Engineer: The target is a DUF4164 family protein from Halobacteria, possibly one domain of it: MTRTELAAASDTLREAANTAASDLATRLDEQAETVADLADRATGPDHGRLARLEHSLRDIQREADEDVAHRIDTALEEIRVYRATVEGV

The starting antibody Fv, with heavy (HC) and light (LC) chains each numbered sequentially, is: VH: EVQLVESGGGLVQPGGSLRLSCAASGFTISDYMMNWVRQAPGKGLEWVSWILRIGNATYYADSVKGRFTISRDNAKNSLSLQMNSLRDEDTAVYYCARNPLYSPADGMDVWGQGTTVTVSS VL: DIQMTQSPSSVSASVGDRVTITCRASQGIFNELAWYQQKPGKAPKFLIYAADKLQSGVPSRFSGSGSGTDFTLTISSLQPEDFATYYCLQYFDLSWTFGGGTKVEIK

Structure prediction before any mutation:
């Protein structure tokens, strides 16, 4: 099955980029592309890779306005669903 | 007047079960990630479990994994902790706590007063 | 699990003193660390997130610093209401871990 939670997170980040200030929009689009790639790879990302991704998103979130920060919260929860329900921890 | 109120604590024998409840008022629990944290007498804080806003993912401390189940009923604005196979080391005050909105920092900004669980033979 | 080693376990200080509390993580956690204050019989109070950012309503005499593995909470001029036990929390991993706590007592 497609890693639907990661694909959803990527879509959420692209929507956040569409409403974000120019600098943040670029960073969010780069993160969205990264997450889309992780959703489609033959081998799923491990917990360490996902922890680094979540940290990068938290850094962006702290610079964002309330609307963009809320959208990043949604993406982080979608990523956490993937992490928490996948065996290996 | 945002508030969390825990209930269901008490005295139970080792191997027994207990279910804790946490009632939220002044806010809508479905908007928030929720937690249980415990504190044994004279000891420090120990995080126990979290649950995401709609309940589609949970996570547990190793010390309780397989024995405790966190759940939420968003329609009733409440959080629960089912505790099975209780041990002496589970004796603690149990707090429910919520994460703030727009901060994935996973700090816990609103806490209940706690409910006491005592496991003794 | 990531272990958090907090020191000292207790400190006696006078009103007006500068108090420094440290936490060390067993692996790198970037800046994903919070500080809490707890008074006897009360639930913890959220002080600092992201290692160095003050929660709203927290007095400016509190400050946090550090990244990676070594973190510090500083109270620049201790006040009577600051007697409490202080805890760090890492939230980098799925499993969250508090430090062992530091009890701050007035002399």
């Amino acid at each position: 099955m497609t890693r639907t939670e990661l694909a959803a997170a990527s879509d959420t980040l692209r929507e956040a980029a569409n409403t974000a200030a120019s600098d943040l929009a670029t960073r969010l689009d780069e993160q969205a592309e990264t997450v889309a790639d992780l959703a489609d790879r033959a081998t799923g990302p491990d917990h360490g890779r996902l922890a680094r991704l979540e940290h990068s998103l938290r850094d962006i979130q702290r610079e964002a306005d309330e609307d963009v920060a809320h959208r990043i919260d949604t993406a982080l929860e979608e990523i956490r669903v993937y992490r928490a329900t996948v065996e290996g921890v | 007047e945002v508030q969390l109120v825990e209930s269901g604590g008490g005295l139970v024998q080792p191997g027994g079960s207990l279910r804790l409840s946490c009632a939220a008022s002044g806010f809508t629990i479905s908007d928030y990630m929720m937690n249980w944290v415990r504190q044994a007498p004279g000891k420090g804080l120990e995080w126990v479990s979290w649950i995401l806003r709609i309940g589609n993912a949970t996570y547990y401390a190793d010390s309780v994994k397989g024995r405790f189940t966190i759940s939420r009923d968003n329609a009733k604005n409440s959080l629960s902790l089912q505790m099975n196979s209780l041990r002496d080391e589970d004796t603690a005050v149990y707090y429910c706590a919520r994460n703030p909105l727009y901060s994935p920092a996973d700090g816990m900004d609103v806490w209940g007063q706690g409910t006491t669980v005592t496991v003794s033979s | 699990d990531i272990q958090m080693t907090q020191s000292p376990s207790s400190v006696s200080a006078s009103v007006g003193d500068r108090v420094t509390i440290t936490c060390r993580a067993s692996q790198g956690i970037f800046n994903e660390l919070a500080w809490y204050q707890q008074k006897p019989g009360k639930a913890p109070k959220f002080l600092i997130y992201a290692a160095d950012k003050l929660q709203s309503g927290v007095p400016s005499r509190f400050s946090g610093s550090g990244s990676g593995t070594d973190f510090t909470l500083t109270i620049s001029s201790l006040q009577p209401e600051d007697f409490a036990t202080y805890y760090c929390l890492q939230y980098f991993d799925l499993s969250w871990t508090f430090g062992g706590g530091t009890k701050v007592e007035i002399k």

Analyst: All structures and binding effects here are computed predictions, not measurements.

Engineer: Give me a call on HC D106I with LC F92Y: keep, cut, or indifferent?

Analyst: Indifferent; predicted binding is flat, so the starting design remains the parent. HC Asp106 forms salt bridges with target Arg58 and Arg80, while the uncharged isoleucine finds no steady partner. LC Tyr92 rests against target Ala51 as phenylalanine does. The contacts don't explain why losing the bridges costs so little.

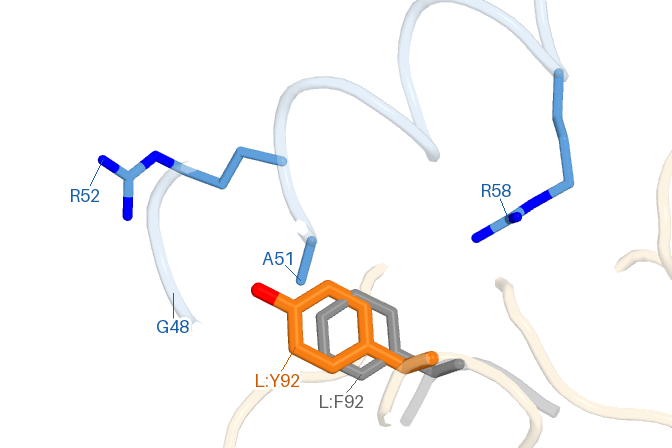
LC F92Y, with the old side chain gray, the new one orange, and target Gly48, Ala51, Arg52 and Arg58 blue. Dashes in these pictures mark polar contacts in a single prediction; the text goes by what most predictions agree on, which may be fewer bonds.

Engineer: Does HC P104D strengthen binding?

Analyst: No, predicted binding gets much weaker. HC Pro104 only grazes target Arg58 and Gln61, and the variant cannot be placed reliably on the target. Aspartate adds charge and frees the backbone, but such light contacts leave the cause unclear.

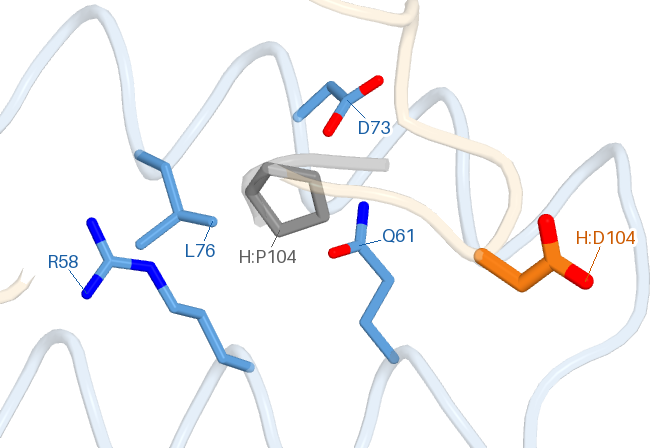
HC P104D laid onto the parent's pose, with target Arg58, Gln61, Asp73 and Leu76.

Engineer: State whether HC L52K with LC L94Q is favourable or unfavourable.

Analyst: Strongly unfavourable, as modelled. HC Leu52 lies against target Glu77 and Arg80, and LC Leu94 against target Arg83. With polar replacements, no dependable pose emerges. Leucine may suit the carbon stems of these charged residues, though neither swap is isolated.

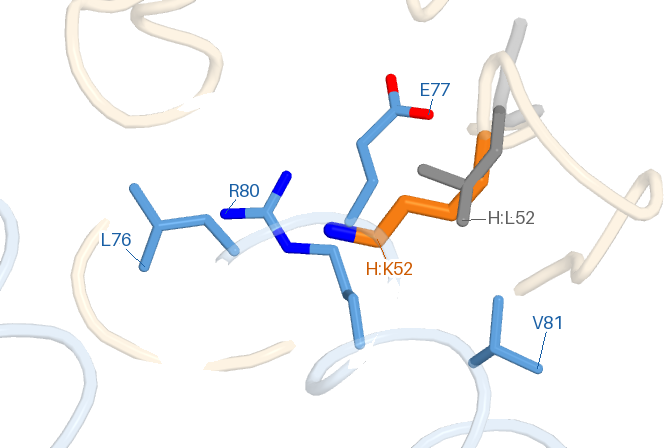
HC L52K laid onto the parent's pose, with target Leu76, Glu77, Arg80 and Val81.

Engineer: HC M33N with HC R53N: keep or toss, binding-wise?

Analyst: Toss; predicted binding worsens sharply. In the parent, HC Met33 touches target Arg80 and HC Arg53 pairs with target Glu77. The variant's placement is uncertain. Short, neutral asparagines plausibly sacrifice both reach and charge pairing.

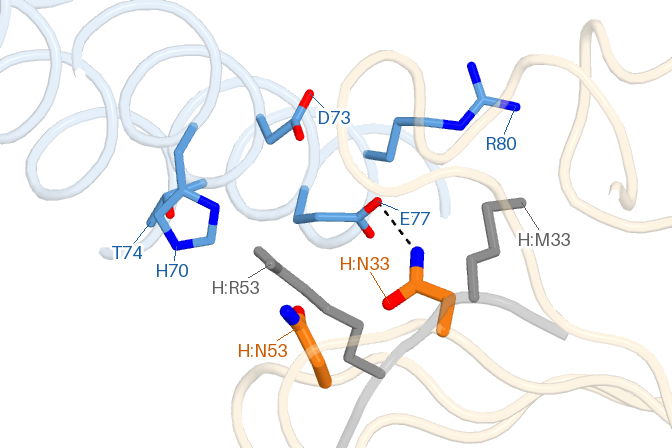
HC R53N and M33N, with target His70, Asp73, Thr74, Glu77 and Arg80.

Engineer: Does binding survive HC L52E intact?

Analyst: No, it is predicted to weaken greatly. Leucine's fit against target Glu77 and Arg80 gives way to no trustworthy pose. Repulsion from Glu77 is possible, but lysine also fares badly in its paired swap, so lost nonpolar packing is the simpler inference.

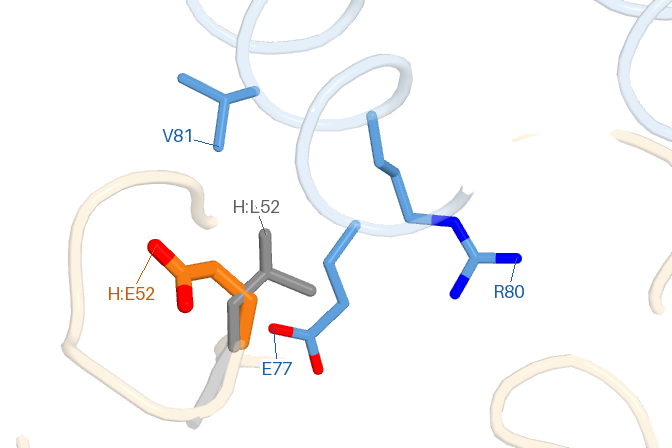
HC L52E laid onto the parent's pose, with target Glu77, Arg80 and Val81.

Engineer: Do HC G55R and LC K53Y make a better or a worse binder?

Analyst: A better binder by prediction, and the new parent. Where glycine has no steady contact, HC Arg55 forms a salt bridge with target Glu78 and leans on Val81. LC Tyr53 settles against target Arg62, which lysine only brushes, replacing a like charge with a ring suited to arginine's flat end. HC Ile54 also gains packing with target Glu77 and Glu78, and a backbone hydrogen bond to Glu77. Either swap could be responsible.

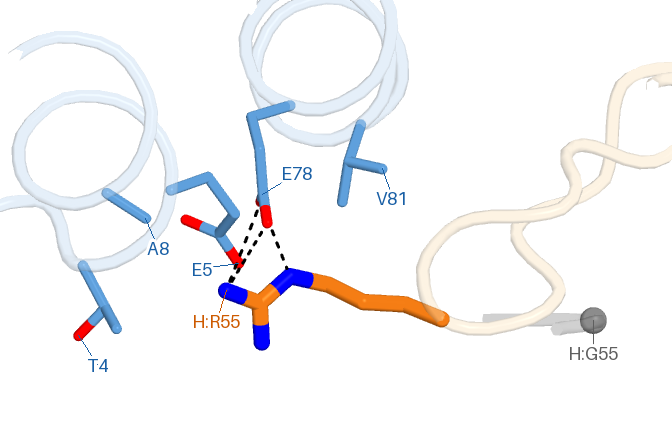
HC G55R, with the old binder laid onto the new pose, near target Glu5, Glu78 and Val81.

Engineer: Your call on HC I54R with HC P104T: keep, cut, or indifferent?

Analyst: Indifferent; computed binding is flat and the parent stays. HC Arg54 keeps the backbone bond to target Glu77 and adds a salt bridge to Glu78. HC position 104 shifts from target Gln61 and Arg62 to Glu77 and Arg80, while HC Asp106 loses its bridges. Gains and losses may cancel.

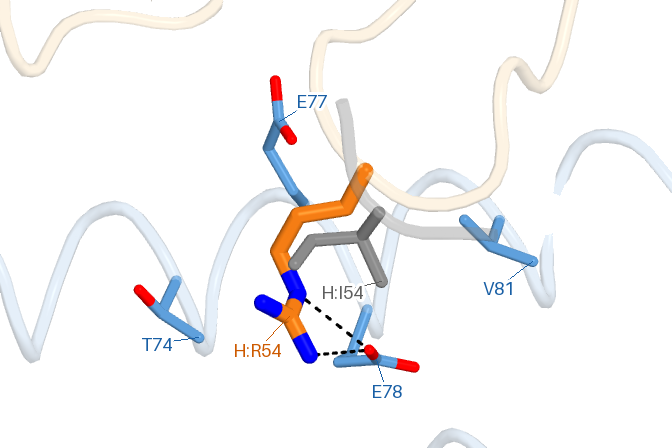
HC I54R, with target Thr74, Glu77, Glu78 and Val81.

Engineer: Does HC L101P strengthen binding?

Analyst: Yes, it strengthens predicted binding, and this becomes the parent. Leucine skims target Asp73 and proline has no steady contact, so the benefit looks indirect, perhaps from stiffening the third HC loop. HC Arg53 gains a salt bridge to target Asp73 as HC Tyr102 loses its backbone bond there, and HC Ser103 gains a backbone bond to target Gln61.

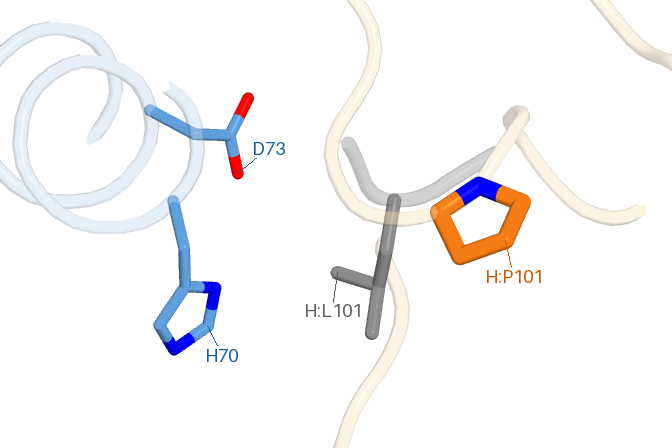
HC L101P, with target His70 and Asp73.

Engineer: Is HC L52Y with LC D93Y and LC W96Y favourable or unfavourable?

Analyst: Very unfavourable in the prediction. HC Tyr52 retains leucine's contacts and adds a hydrogen bond to target Arg80, but LC Tyr93 trades the salt bridge with target Arg83 for contact with Val89. LC position 96 goes from no steady contact to grazing target Arg80. HC Met33 and Ser103 also lose their contacts, suggesting that the added bulk disturbs the fit.

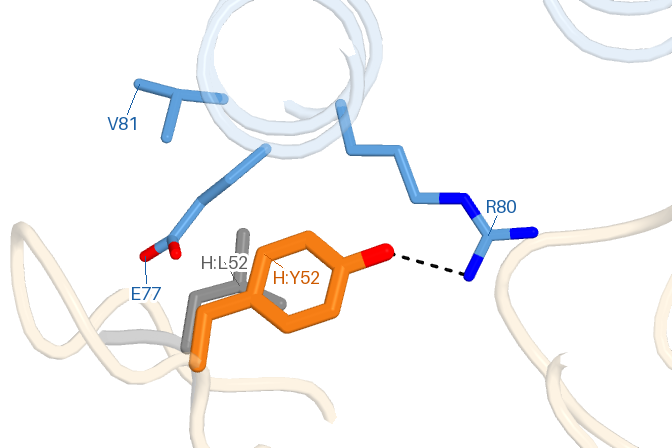
HC L52Y, with target Glu77, Arg80 and Val81.

Engineer: HC Y102N with LC L94D: keep or toss?

Analyst: Toss; modelled binding worsens. HC Tyr102 covers target Glu66 and His70, whereas asparagine reaches only His70, albeit with a hydrogen bond. LC Leu94 spans target Arg80, Arg83 and Ala84, whereas aspartate touches only Arg83, without a salt bridge. Lost packing probably outweighs the new bond.

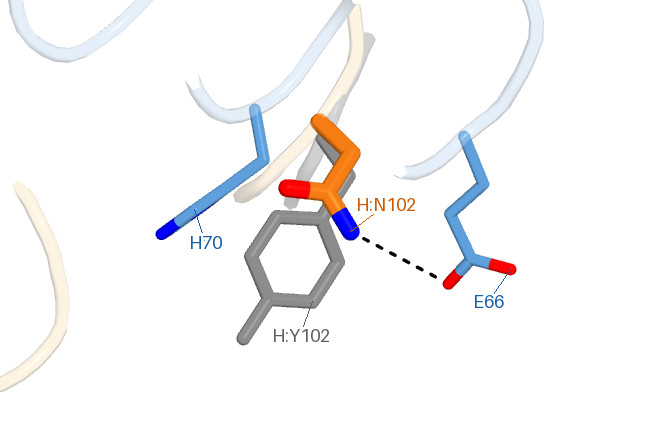
HC Y102N, with target Glu66 and His70.

Engineer: Does binding survive HC P104A intact?

Analyst: Yes, intact by prediction, and the parent stays. Proline now sits against target Gln61 and Arg62, and alanine retains Arg62. The ring seems dispensable, which points to aspartate's own chemistry, perhaps its charge, as the earlier problem.

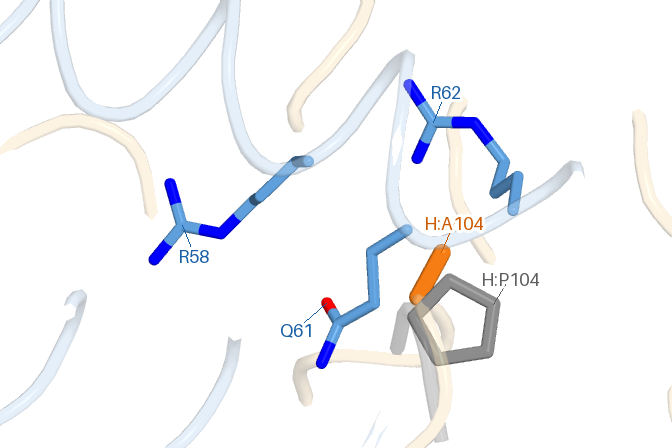
HC P104A, with target Arg58, Gln61 and Arg62.

Engineer: Does HC M33K make this a better or a worse binder?

Analyst: Neither; predicted binding stays comparable, so the parent is unchanged. Lysine gives up methionine's contact with target Arg80 to bridge to Asp73 and lie along Glu77, and LC Tyr91 picks up target Arg58. The charge suits that acidic patch, but may only repay the lost packing.

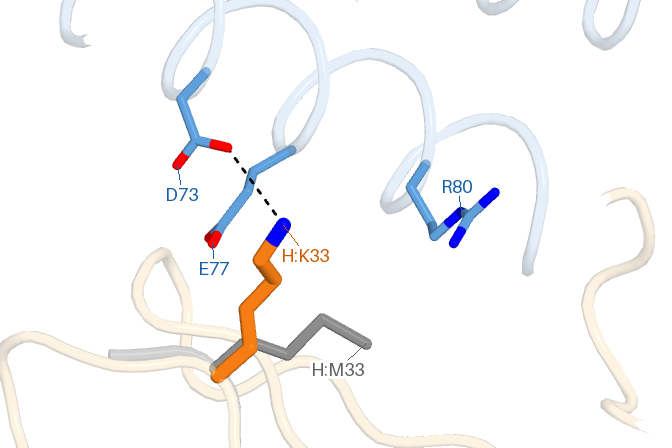
HC M33K, with target Asp73, Glu77 and Arg80.

Engineer: Give me a call on HC L52V, LC Y91E and LC D93L: keep, cut, or indifferent?

Analyst: Cut; expected binding falls steeply. The shorter HC Val52 keeps target Glu77 but loses Arg80. LC Glu91 loses tyrosine's faint touch on target Arg58, and LC Leu93 exchanges the target Arg83 bridge for His47 and Val89. LC Glu32 also ends up near the like-charged target Glu54. Any of these could contribute.

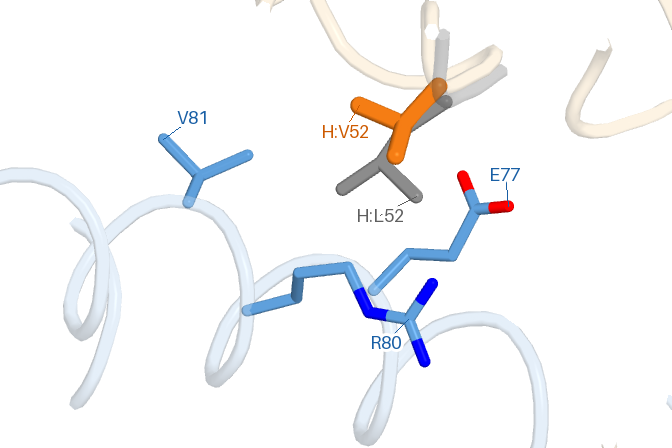
HC L52V, with target Glu77, Arg80 and Val81.

Engineer: Does HC R55G with HC P104Y strengthen binding?

Analyst: No, predicted binding stays about the same, and neither swap carries forward. HC Gly55 loses arginine's contact with target Val81, and HC Ile54 lets go of target Glu77. HC Tyr104 keeps proline's partners, adding target Arg58 and a backbone bond to Gln61. One loop may compensate for the other.

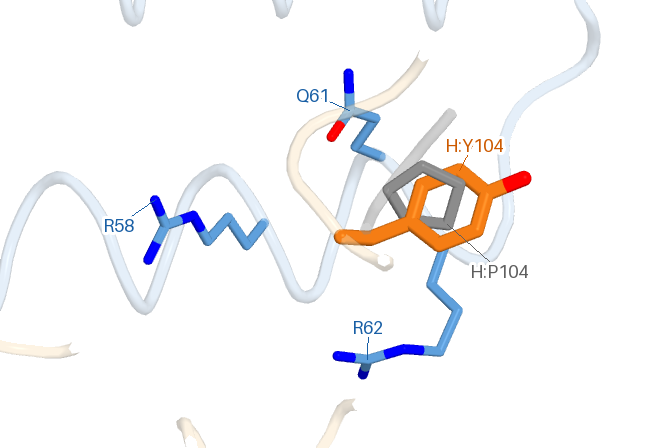
HC P104Y, with target Arg58, Gln61 and Arg62.

Engineer: State whether HC L52H, LC F92H and LC L94I together are favourable or unfavourable.

Analyst: Highly unfavourable, as computed. In the parent, HC Leu52 meets target Glu77 and Arg80, LC Phe92 meets target Ala51 and Arg83, and LC Leu94 covers the patch around target Arg83. The variant has no reliable pose. Polar histidines and a reshaped side chain may spoil that packing, but the blame can't be divided.

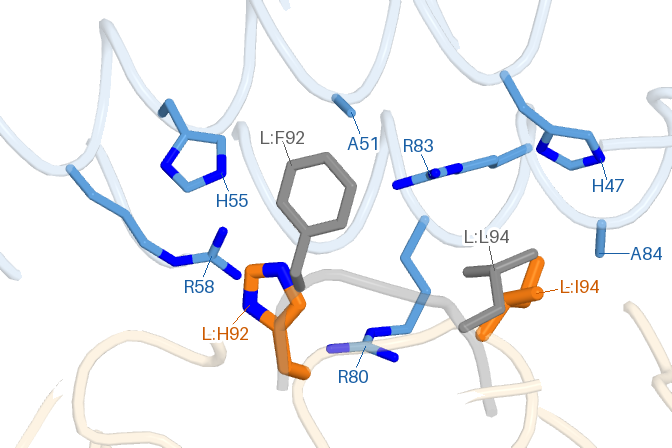
LC L94I and F92H, with target residues including Ala51, Arg80, Arg83 and Ala84.

Engineer: HC R53Y, LC F30Q and LC Y53D: keep or toss?

Analyst: Toss; predicted binding is far worse, with no credible pose. Tyrosine cannot reproduce HC Arg53's salt bridges to target Asp73 and Glu77. The variant also removes the rings of LC Phe30, against target Arg52 and His55, and LC Tyr53, against target Arg62. Each loss is a plausible cause.

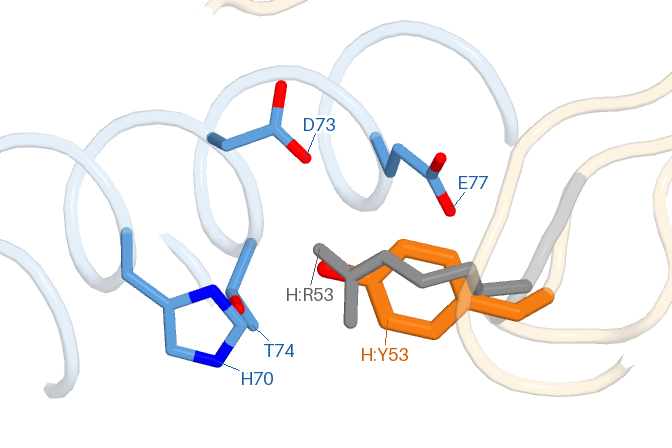
HC R53Y laid onto the parent's pose, with target His70, Asp73, Thr74 and Glu77.

Engineer: Does binding survive HC I54Y, HC S103L and LC F30N intact?

Analyst: Yes, intact as modelled, and the parent stays. HC Tyr54 preserves isoleucine's contacts, and HC Leu103 keeps the backbone bond to target Gln61, which presumably needs no particular side chain. LC Asn30 holds target His55 but drops Arg52. HC Tyr102 and LC Glu32 also shed contacts, at no evident net cost.

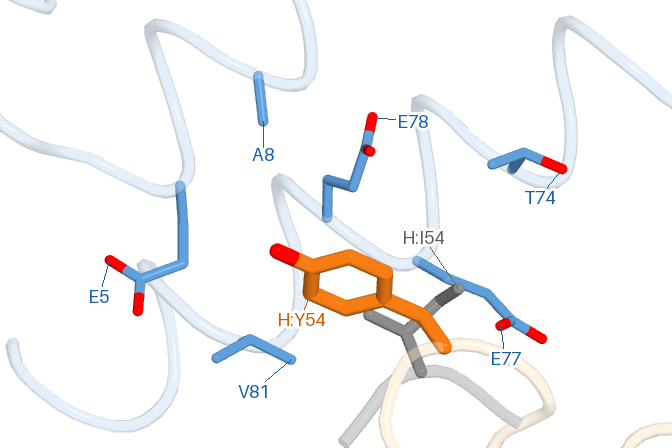
HC I54Y, with target residues including Glu77, Glu78 and Val81.

Engineer: Do HC M33K, HC P104A and LC F92M make a better or a worse binder?

Analyst: A better binder by prediction, so all three carry forward. HC Lys33 again trades target Arg80 for Asp73 and Glu77, and HC Ala104 keeps proline's contacts. LC Met92 leaves target Ala51, keeps the backbone bond to Arg83 and adds one to Arg80. LC Phe30, Ala50 and Tyr91 gain packing, while HC Asp106 loses its bridge to target Arg80. Each HC swap is neutral alone, so the gain may come from the flexible methionine or from the combination.

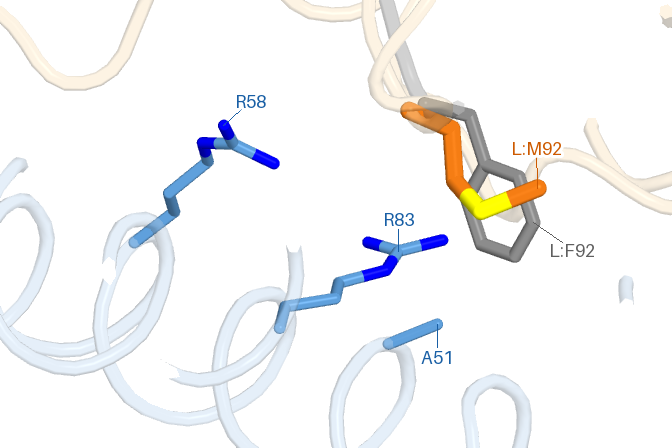
LC F92M, with target Ala51, Arg58 and Arg83.

Engineer: Which design is best overall?

Analyst: That variant, which has a confidently modelled interface and is predicted to bind far better than the start. It carries HC M33K, G55R, L101P and P104A, plus LC K53Y and F92M: VH: EVQLVESGGGLVQPGGSLRLSCAASGFTISDYKMNWVRQAPGKGLEWVSWILRIRNATYYADSVKGRFTISRDNAKNSLSLQMNSLRDEDTAVYYCARNPPYSAADGMDVWGQGTTVTVSS VL: DIQMTQSPSSVSASVGDRVTITCRASQGIFNELAWYQQKPGKAPKFLIYAADYLQSGVPSRFSGSGSGTDFTLTISSLQPEDFATYYCLQYMDLSWTFGGGTKVEIK

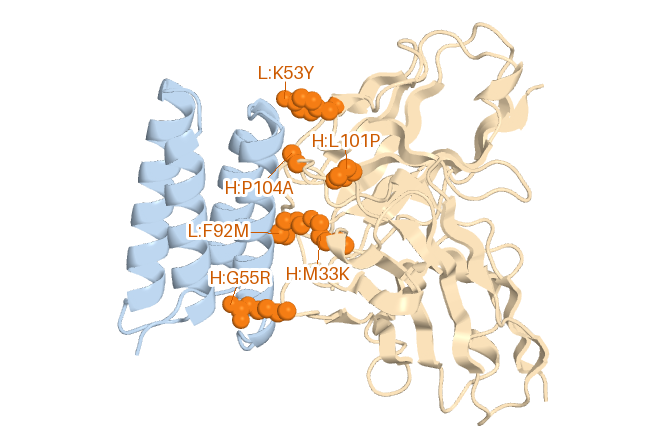
The final complex, with the target pale blue, the binder pale orange and side chains that differ from the start as orange spheres.

Engineer: What does this target want from a binder?

Analyst: The predictions favour matched charges along its helices. Positive HC Lys33, Arg53 and Arg55 face the patch of target Asp73, Glu77 and Glu78. Acidic HC Asp106 and LC Glu32 meet target Arg58, and LC Asp93 meets target Arg83.

They also favour nonpolar and aromatic packing: HC Leu52 on target Glu77, LC Leu94 around target Arg83, HC Tyr102 on target His70, and LC Tyr53 on target Arg62. Proline at HC 101 appears to help indirectly, and methionine suits LC 92 alongside HC Lys33 and Ala104. HC 54 and 104 tolerate some variety.

The clearest things to avoid are glutamate at HC 52 and aspartate at HC 104. Every variant replacing HC Leu52, Arg53 or Tyr102, or LC Asp93 or Leu94, is also predicted to bind worse, though among these only HC Leu52 is ever changed alone.